Interviewer: The target is a cytochrome c domain-containing protein from unclassified Alphaproteobacteria: MRGAPRAQHPRTRVIPVLAICVALCAAARADDADLGREVYDDFCVTCHGRDMVNPGGVTFDLRKFPKDDFERFRNAVLDGKPPAMPPWRDKISDDDLKVLWAYVRGGG

The starting nanobody, numbered sequentially along its chain, is: DVQLVESGGGLVQPGGSLRLSCAASESIASLNQVAWYRQGPGEQRELVAVIFYNGNILYADSVKGRFTISRDNAKNMVYLLMSNLRPEDTAVYYCNRGLKEPWGQGTQVTVSS

Modelled complex:
């Protein structure tokens, strides 16, 4: 009679760890972008357009902003861009900036 | 919540001038921005001008040099002085805090020969 195979499980448990991490990251990013839309609608939408749809040539199209340059984004928002975009440093917190960035880099 | 009410529209000949008024129900000094938008027949609503909390101003290219936005915090008013008006400036004009519901009734500007 055949003996039992080894007790070893070669892939005991692949897995679900990676899937869980991906799901958590996706959920967190989606929640951040939803909060970021609220910040965008309070401070940015007038000039940059609903859902970042640029209203025609008067401002930078935020959909084209480099997606890997948070510090440039942060500095532009906090310090403003002459002549029109005012500094938002005293009105947008660092926490709000992070969720705003999630919204902007996500494309709306 | 602040209410914004537009007034001052009317019929004007090409080359003429009008001043639109935006009356706020509460202090405009506390608002981050106030903007004028317009919507012509069959068109989408478009930004005309914005004045920010610090006095910075942005104009749409189509009105730059002809329109002037200003603010009087003591009177809770924002104005749009429109000069050298053209038929394509014909629209309902709205003031708003930045594409926020609800919109006012707007004020009709008609530029016609």
């Amino acid at each position: 009679m055949r003996g039992a195979p080894r007790a070893q499980h070669p892939r005991t448990r692949v897995i679900p760890v990676l899937a869980i991490c991906v799901a958590l990251c996706a959920a967190a990013r989606a929640d951040d972008a939803d909060l970021g839309r609220e910040v965008y609608d309070d401070f940015c939408v007038t000039c940059h357009g609903r859902d970042m749809v640029n209203p025609g040539g008067v401002t930078f199209d935020l959909r084209k902003f480099p997606k890997d340059d948070f510090e440039r984004f942060r500095n532009a928002v906090l310090d403003g861009k002459p002549p029109a975009m005012p500094p938002w440093r005293d009105k947008i917190s660092d926490d709000d900036l992070k969720v705003l960035w999630a919204y902007v880099r996500g494309g709306g | 919540d602040v209410q914004l009410v537009e007034s001052g529209g009317g019929l004007v000949q090409p080359g003429g001038s009008l001043r639109l008024s935006c009356a706020a129900s509460e202090s405009i000094a506390s608002l981050n921005q106030v903007a004028w938008y317009r919507q012509g027949p069959g068109e989408q609503r478009e930004l005309v001008a914005v004045i920010f909390y610090n006095g910075n101003i942005l104009y749409a290219d189509s009105v730059k040099g002809r329109f002037t936005i200003s603010r009087d915090n003591a009177k809770n008013m924002v104005y749009l002085l429109m000069s050298n008006l053209r038929p394509e400036d014909t629209a309902v004009y709205y003031c708003n805090r930045g594409l926020k519901e609800p919109w006012g009734q707007g004020t009709q500007v008609t530029v016609s020969s």

Designer: However plausible they seem, all the structures and binding effects here are computed, not measured.

Interviewer: What happens when the nanobody takes asparagine 56 to serine in CDR2 and leucine 99 to tyrosine in CDR3?

Designer: That mutant ranks lower than the start. Asn56 rests against the target's Ala84 and hydrogen-bonds to its backbone, whereas the shorter serine only grazes the target's Pro83. Tyr99 keeps leucine's contact with the target's Val45 and Arg50 but loses the backbone hydrogen bond to Arg50. Either loss could matter.

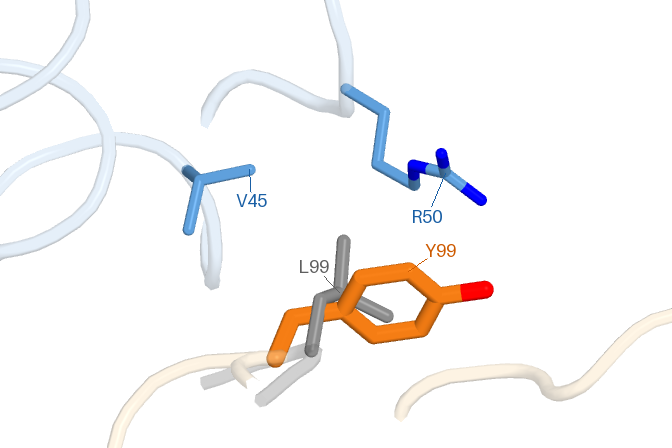
Leucine 99 to tyrosine, with the old side chain gray, the new one orange, and the target's Val45 and Arg50 blue. Here and below, any dashes link polar atoms that lie close in one sampled model; a bond that most other predictions lack is treated as absent in the text.

Interviewer: And phenylalanine 52 to tyrosine with tyrosine 59 to threonine, both in CDR2?

Designer: Computed binding goes down. Phe52 nestles among the target's Cys47, Pro86 and Trp88. Tyrosine leaves Cys47 and hydrogen-bonds to the backbone of Ala84, which the binder's Asn56 releases, so it may merely displace a neighbor. Binder position 59 has little target contact either way.

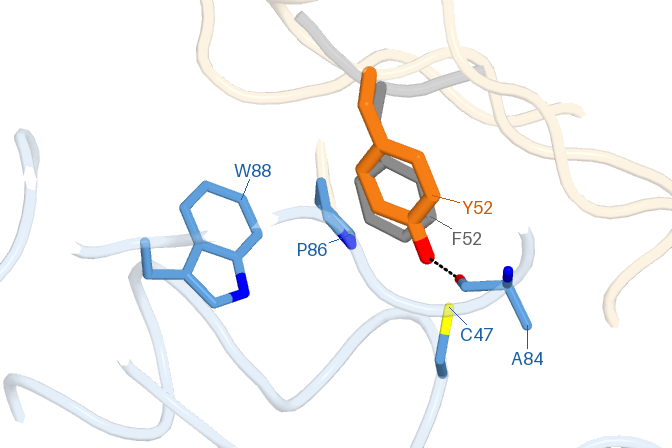
Phenylalanine 52 to tyrosine beside the target's Cys47, Ala84, Pro86 and Trp88.

Interviewer: Staying in CDR2, what about valine 50 to alanine and leucine 58 to tyrosine?

Designer: It is a poorer predicted binder, with no reliable placement on the target. In the start, Val50 meets the target's Thr46, and Leu58 its Cys47, Val58 and Ala84. Shrinking one side chain while enlarging the other may spoil this largely nonpolar fit.

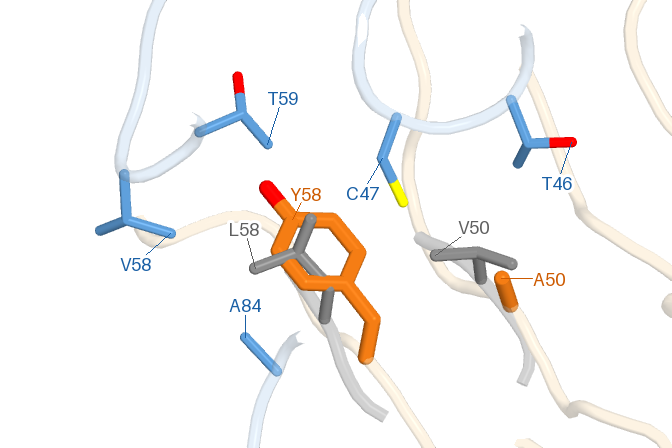
Valine 50 to alanine and leucine 58 to tyrosine near the target's Thr46, Cys47, Val58 and Ala84.

Interviewer: How does asparagine 32 to serine in CDR1 fare with asparagine 54 to phenylalanine in CDR2?

Designer: It ranks far lower, and its position is uncertain. Asn32 lies against the target's Phe43 and Trp88 and hydrogen-bonds to Lys91, while Asn54 only brushes Pro86 and Pro87. Serine may be too short, or phenylalanine too bulky.

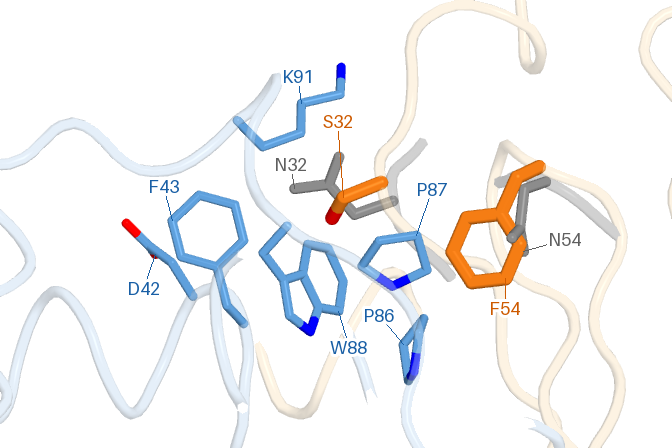
Asparagine 32 to serine and asparagine 54 to phenylalanine near the target's Phe43, Pro86, Pro87, Trp88 and Lys91.

Interviewer: What about glutamine 33 to histidine in CDR1, with asparagine 54 to methionine?

Designer: Computed binding drops sharply, again without a dependable pose. Histidine may not reproduce Gln33's hydrogen bond to the backbone of the target's Asp42. This mutant and the previous one also both put a hydrophobic residue at binder position 54, another possible cause.

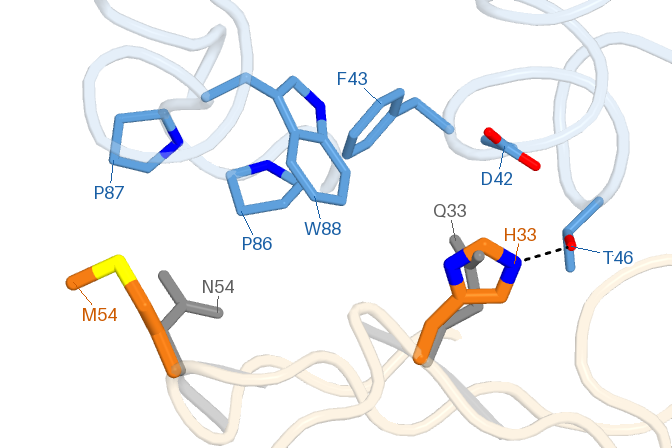
Glutamine 33 to histidine and asparagine 54 to methionine near the target's Asp42, Phe43, Pro86 and Pro87.

Interviewer: And glycine 98 to serine with leucine 99 to tyrosine, in CDR3?

Designer: This is a better predicted binder and becomes the best design so far. Glycine hardly reaches the target, while Ser98 hydrogen-bonds to the backbone of its Asp41. Tyr99 again covers Val45 and Arg50, and the binder's framework Tyr37 gains packing and a hydrogen bond with the target's Thr46. Tyr99 also appears in the first mutant, so its accompanying replacement seems to matter.

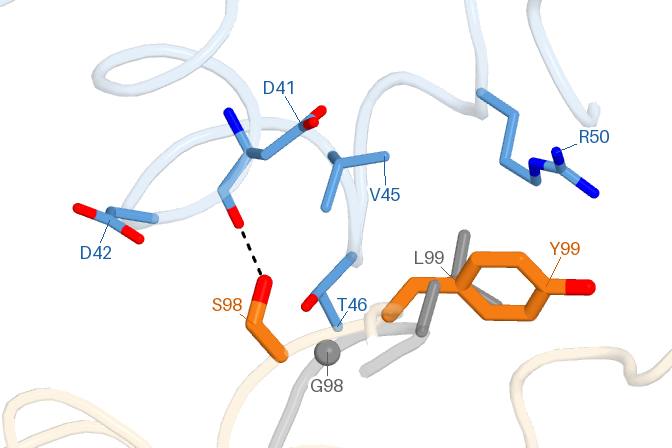
Glycine 98 to serine and leucine 99 to tyrosine beside the target's Asp41, Val45, Thr46 and Arg50.

Interviewer: Building on that, what do alanine 35 to tyrosine in CDR1 and tyrosine 53 to glutamine in CDR2 do?

Designer: They are predicted to impair binding severely, leaving no trustworthy pose. Tyr53 spreads over the target's Pro86, Trp88 and Lys91 and hydrogen-bonds to the Pro87 backbone. Glutamine lacks that flat surface. Ala35 only skims the target's Thr46, but there may be no room there for tyrosine.

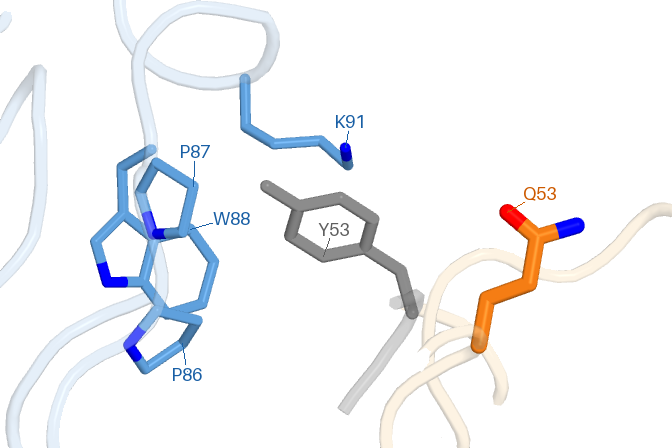
Tyrosine 53 to glutamine near the target's Pro86, Pro87, Trp88 and Lys91.

Interviewer: What about asparagine 56 to threonine, with lysine 100 to leucine in CDR3?

Designer: Computed binding goes up, and both replacements join the best design so far. Thr56 stays against the target's Ala84 without the hydrogen bond. Leu100 gives up lysine's salt bridge to the target's Asp42 but keeps Asp41 and adds Val45 and Arg50. Broader packing may outweigh an exposed charge pair. The binder's Gln33 also moves its hydrogen bond to the target's Phe43 backbone.

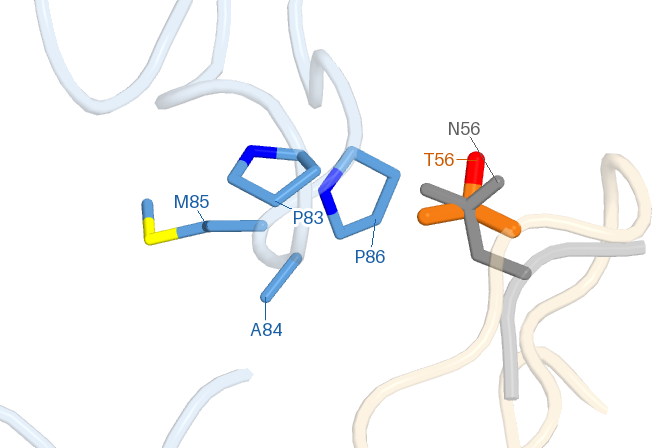
Asparagine 56 to threonine beside the target's Pro83, Ala84, Met85 and Pro86.

Interviewer: And asparagine 32 to leucine with phenylalanine 52 to histidine?

Designer: The ranking is about the same, so neither is kept. Leu32 trades the hydrogen bond to the target's Lys91 for contact with Phe43. His52 keeps Pro86, loses Cys47 and Trp88, and hydrogen-bonds to the Ala84 backbone. The gains and losses may cancel.

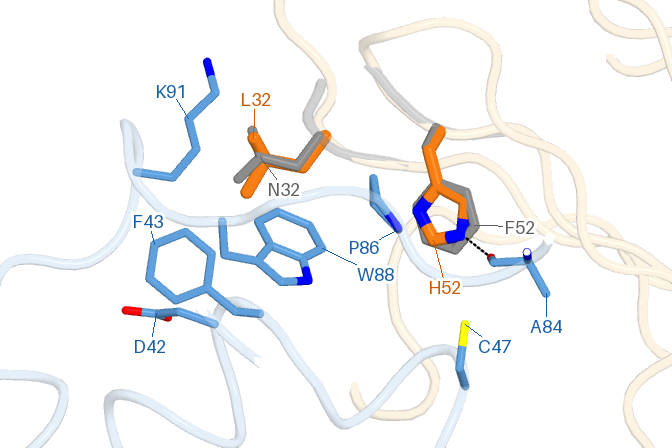
Asparagine 32 to leucine and phenylalanine 52 to histidine near the target's Phe43, Ala84, Pro86, Trp88 and Lys91.

Interviewer: How about asparagine 32 to tryptophan, with arginine 97 to isoleucine in CDR3?

Designer: That mutant ranks lower. Trp32 reaches the target's Met1 and Phe43 as well as Trp88 and Lys91, but loses the Lys91 hydrogen bond. Ile97 preserves arginine's backbone hydrogen bond to the target's Thr46. These contacts don't clearly explain the decline.

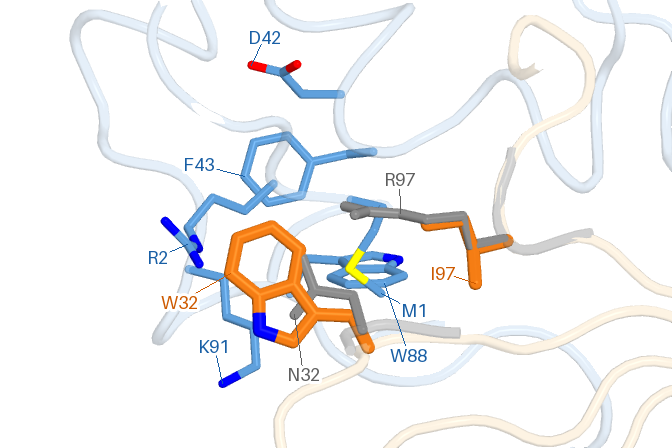
Asparagine 32 to tryptophan and arginine 97 to isoleucine, with the target's Met1, Phe43, Trp88 and Lys91.

Interviewer: What comes of tyrosine 53 to asparagine and serine 98 to arginine?

Designer: It is a much poorer predicted binder, and cannot be placed with confidence. Ser98 by now only grazes the target's Asp41, Val45 and Thr46, so it has little to lose. As with glutamine, I suspect the missing ring over the target's Pro86 and Trp88.

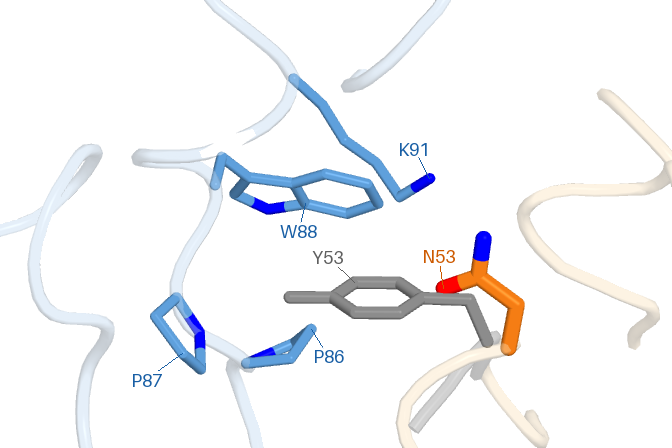
Tyrosine 53 to asparagine, overlaid on the earlier design's pose, with the target's Pro86, Pro87, Trp88 and Lys91.

Interviewer: And glutamine 33 to isoleucine with leucine 100 to glycine?

Designer: Computed binding falls steeply. Ile33 touches the target's Phe43, Thr46 and Trp88, but its side chain cannot make glutamine's hydrogen bond. Gly100 abandons Asp41 and Val45 and scarcely meets Arg50. The mutant thus sheds both a polar anchor and nonpolar packing.

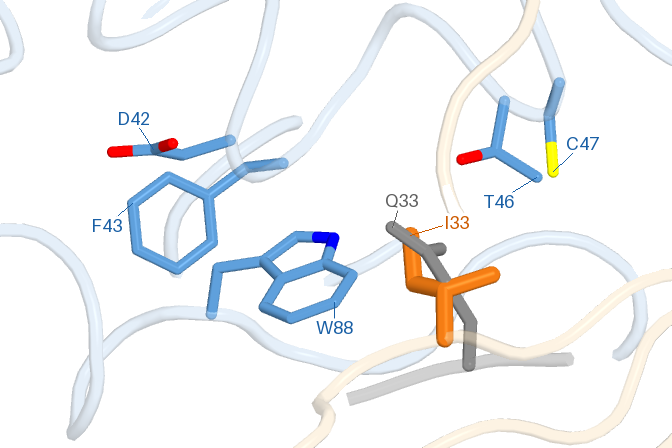
Glutamine 33 to isoleucine beside the target's Phe43, Thr46 and Trp88.

Interviewer: What about threonine 56 to arginine and leucine 100 to methionine?

Designer: Predicted binding is essentially unchanged, and neither carries forward. Arg56 extends from the target's Ala84 to Met85 and Pro86, hydrogen-bonding to the Met85 backbone. Met100 holds Asp41 and Val45 but lets go of Arg50. Methionine may be a passable substitute for leucine, unless arginine is masking a cost.

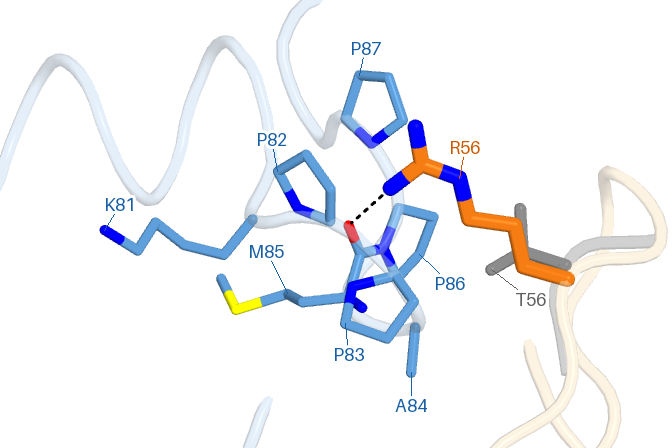
Threonine 56 to arginine along the target's Ala84, Met85 and Pro86.

Interviewer: And phenylalanine 52 to isoleucine with leucine 100 to arginine?

Designer: The mutant ranks far lower. Ile52 keeps the target's Pro86 and Trp88 but loses Cys47. Arg100 forms salt bridges with the target's Glu38 and Asp42 while leaving Val45 and Arg50. The new charge pairs apparently cannot offset the lost packing.

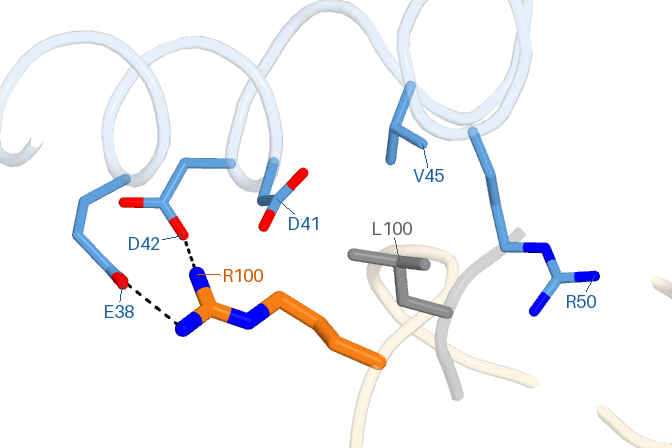
Leucine 100 to arginine near the target's Glu38, Asp41, Asp42, Val45 and Arg50.

Interviewer: How does asparagine 32 to valine do with leucine 100 to glutamate?

Designer: The pair is predicted to impair binding greatly. Val32 stays against the target's Trp88 and Lys91 without the hydrogen bond. Glu100 makes a salt bridge with the target's Arg50 but sits close to Asp41, where like charges probably repel.

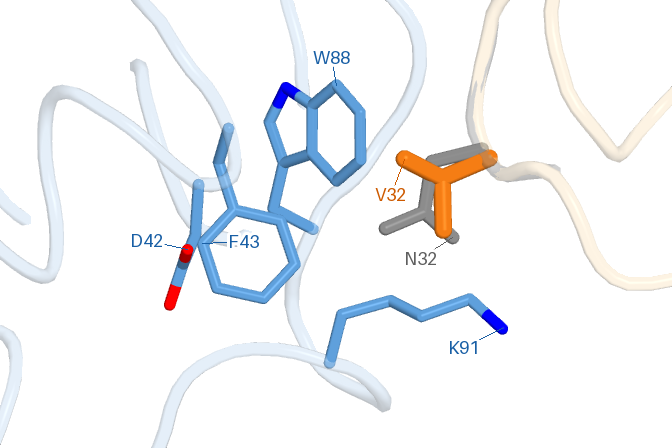
Asparagine 32 to valine beside the target's Trp88 and Lys91.

Interviewer: What about tyrosine 53 to tryptophan with serine 98 to arginine?

Designer: They are predicted to improve binding, giving a new best design so far. Trp53 loses the hydrogen bond to the target's Pro87 but lays its larger ring across Pro86, Pro87, Trp88 and Lys91. Arg98 adds a salt bridge to the target's Asp42 and leans on Val45. Either could drive the gain, and Arg98 now looks less likely to have caused the earlier drop with Asn53.

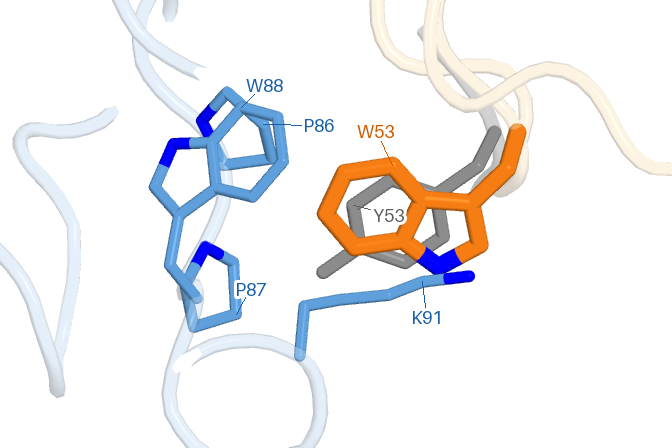
Tyrosine 53 to tryptophan against the target's Pro86, Pro87, Trp88 and Lys91.

Interviewer: From there, what do tyrosine 99 to leucine and leucine 100 to threonine do?

Designer: Computed binding goes down a long way. Tyr99 now spans the target's Val45, Gly49 and Pro55. Leucine regains its backbone hydrogen bond to Arg50 but misses Pro55, and Thr100 retains only Asp41, losing Val45 and Arg50. The smaller side chains probably cover too little.

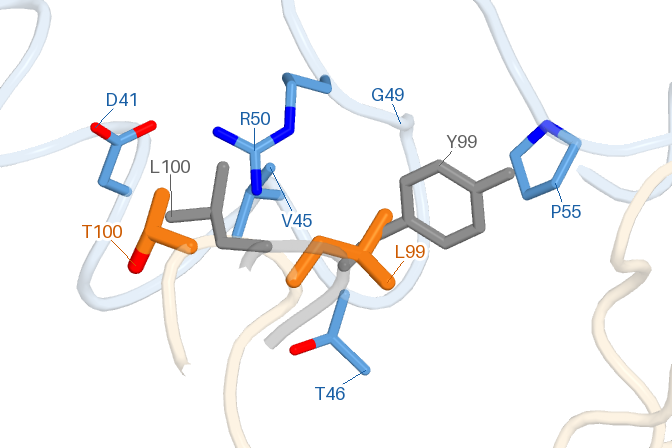
Tyrosine 99 to leucine and leucine 100 to threonine near the target's Asp41, Val45, Gly49, Arg50 and Pro55.

Interviewer: And tryptophan 53 to tyrosine with tyrosine 99 to proline?

Designer: That is a far poorer predicted binder. Tyr53 recovers its hydrogen bond to the target's Pro87, while Pro99 touches only Val45, losing Gly49 and Pro55. Since earlier best designs carry Tyr53, I suspect proline, which also constrains the loop.

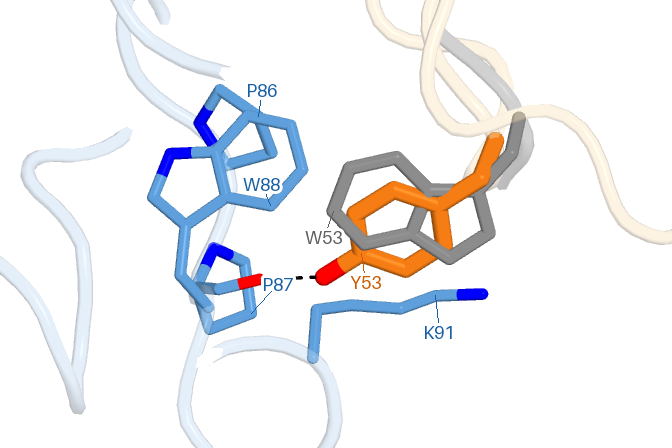
Tryptophan 53 to tyrosine beside the target's Pro86, Pro87, Trp88 and Lys91.

Interviewer: What about glutamine 33 to tryptophan and threonine 56 to methionine?

Designer: It ranks much lower. Trp33 still touches the target's Thr46 but loses Trp88 and glutamine's hydrogen bonds to Thr46 and the Phe43 backbone. Met56 widens its contact to the target's Pro83 and Met85, yet the binder's framework Leu47 leaves Cys47, Pro55 and Val58. The added bulk may shift the nanobody.

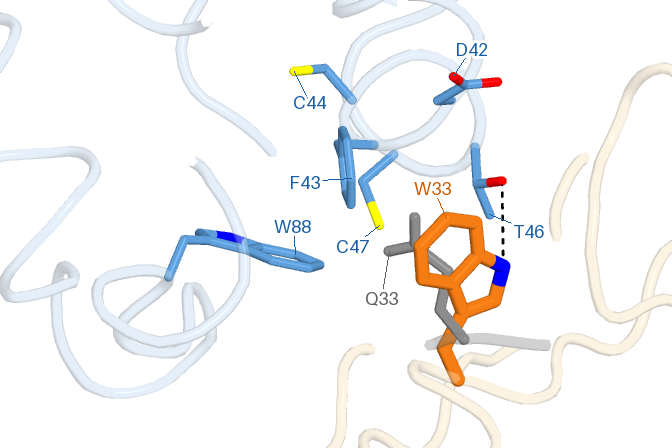
Glutamine 33 to tryptophan near the target's Phe43, Thr46 and Trp88.

Interviewer: Which design is best overall?

Designer: The one carrying Trp53, Thr56, Arg98, Tyr99 and Leu100. It ranks far higher than the start, with a confidently predicted interface: DVQLVESGGGLVQPGGSLRLSCAASESIASLNQVAWYRQGPGEQRELVAVIFWNGTILYADSVKGRFTISRDNAKNMVYLLMSNLRPEDTAVYYCNRRYLEPWGQGTQVTVSS

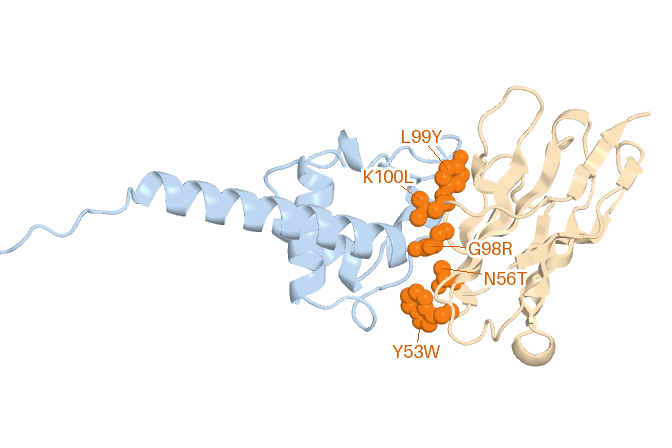
The final complex, with the target pale blue, the binder pale orange, and side chains that differ from the start as orange spheres.

Interviewer: What does this target want from a binder?

Designer: The predictions favor broad packing with well-placed polar anchors, though paired replacements leave individual credit uncertain. The target's loop from Pro86 to Trp88 suits aromatic rings: tryptophan at binder position 53, with phenylalanine at 52. Thr56 is enough to cover the target's Ala84, while the binder's Leu47, Val50 and Leu58 supply nonpolar contact around its Cys47, Val58 and Ala84.

Along the target's helix, the predictions favor arginine at binder position 98 to meet Asp42, tyrosine at 99 reaching Pro55, and a sizeable hydrophobic residue such as leucine at 100 against Val45. The binder's Asn32 hydrogen-bonds to the target's Lys91, and its Gln33, Tyr37 and Arg97 backbone anchor Thr46.

The predictions argue against losing the ring at binder position 53, replacing Gln33, or putting a hydrophobic residue at 54, proline at 99, or a small or charged residue at 100.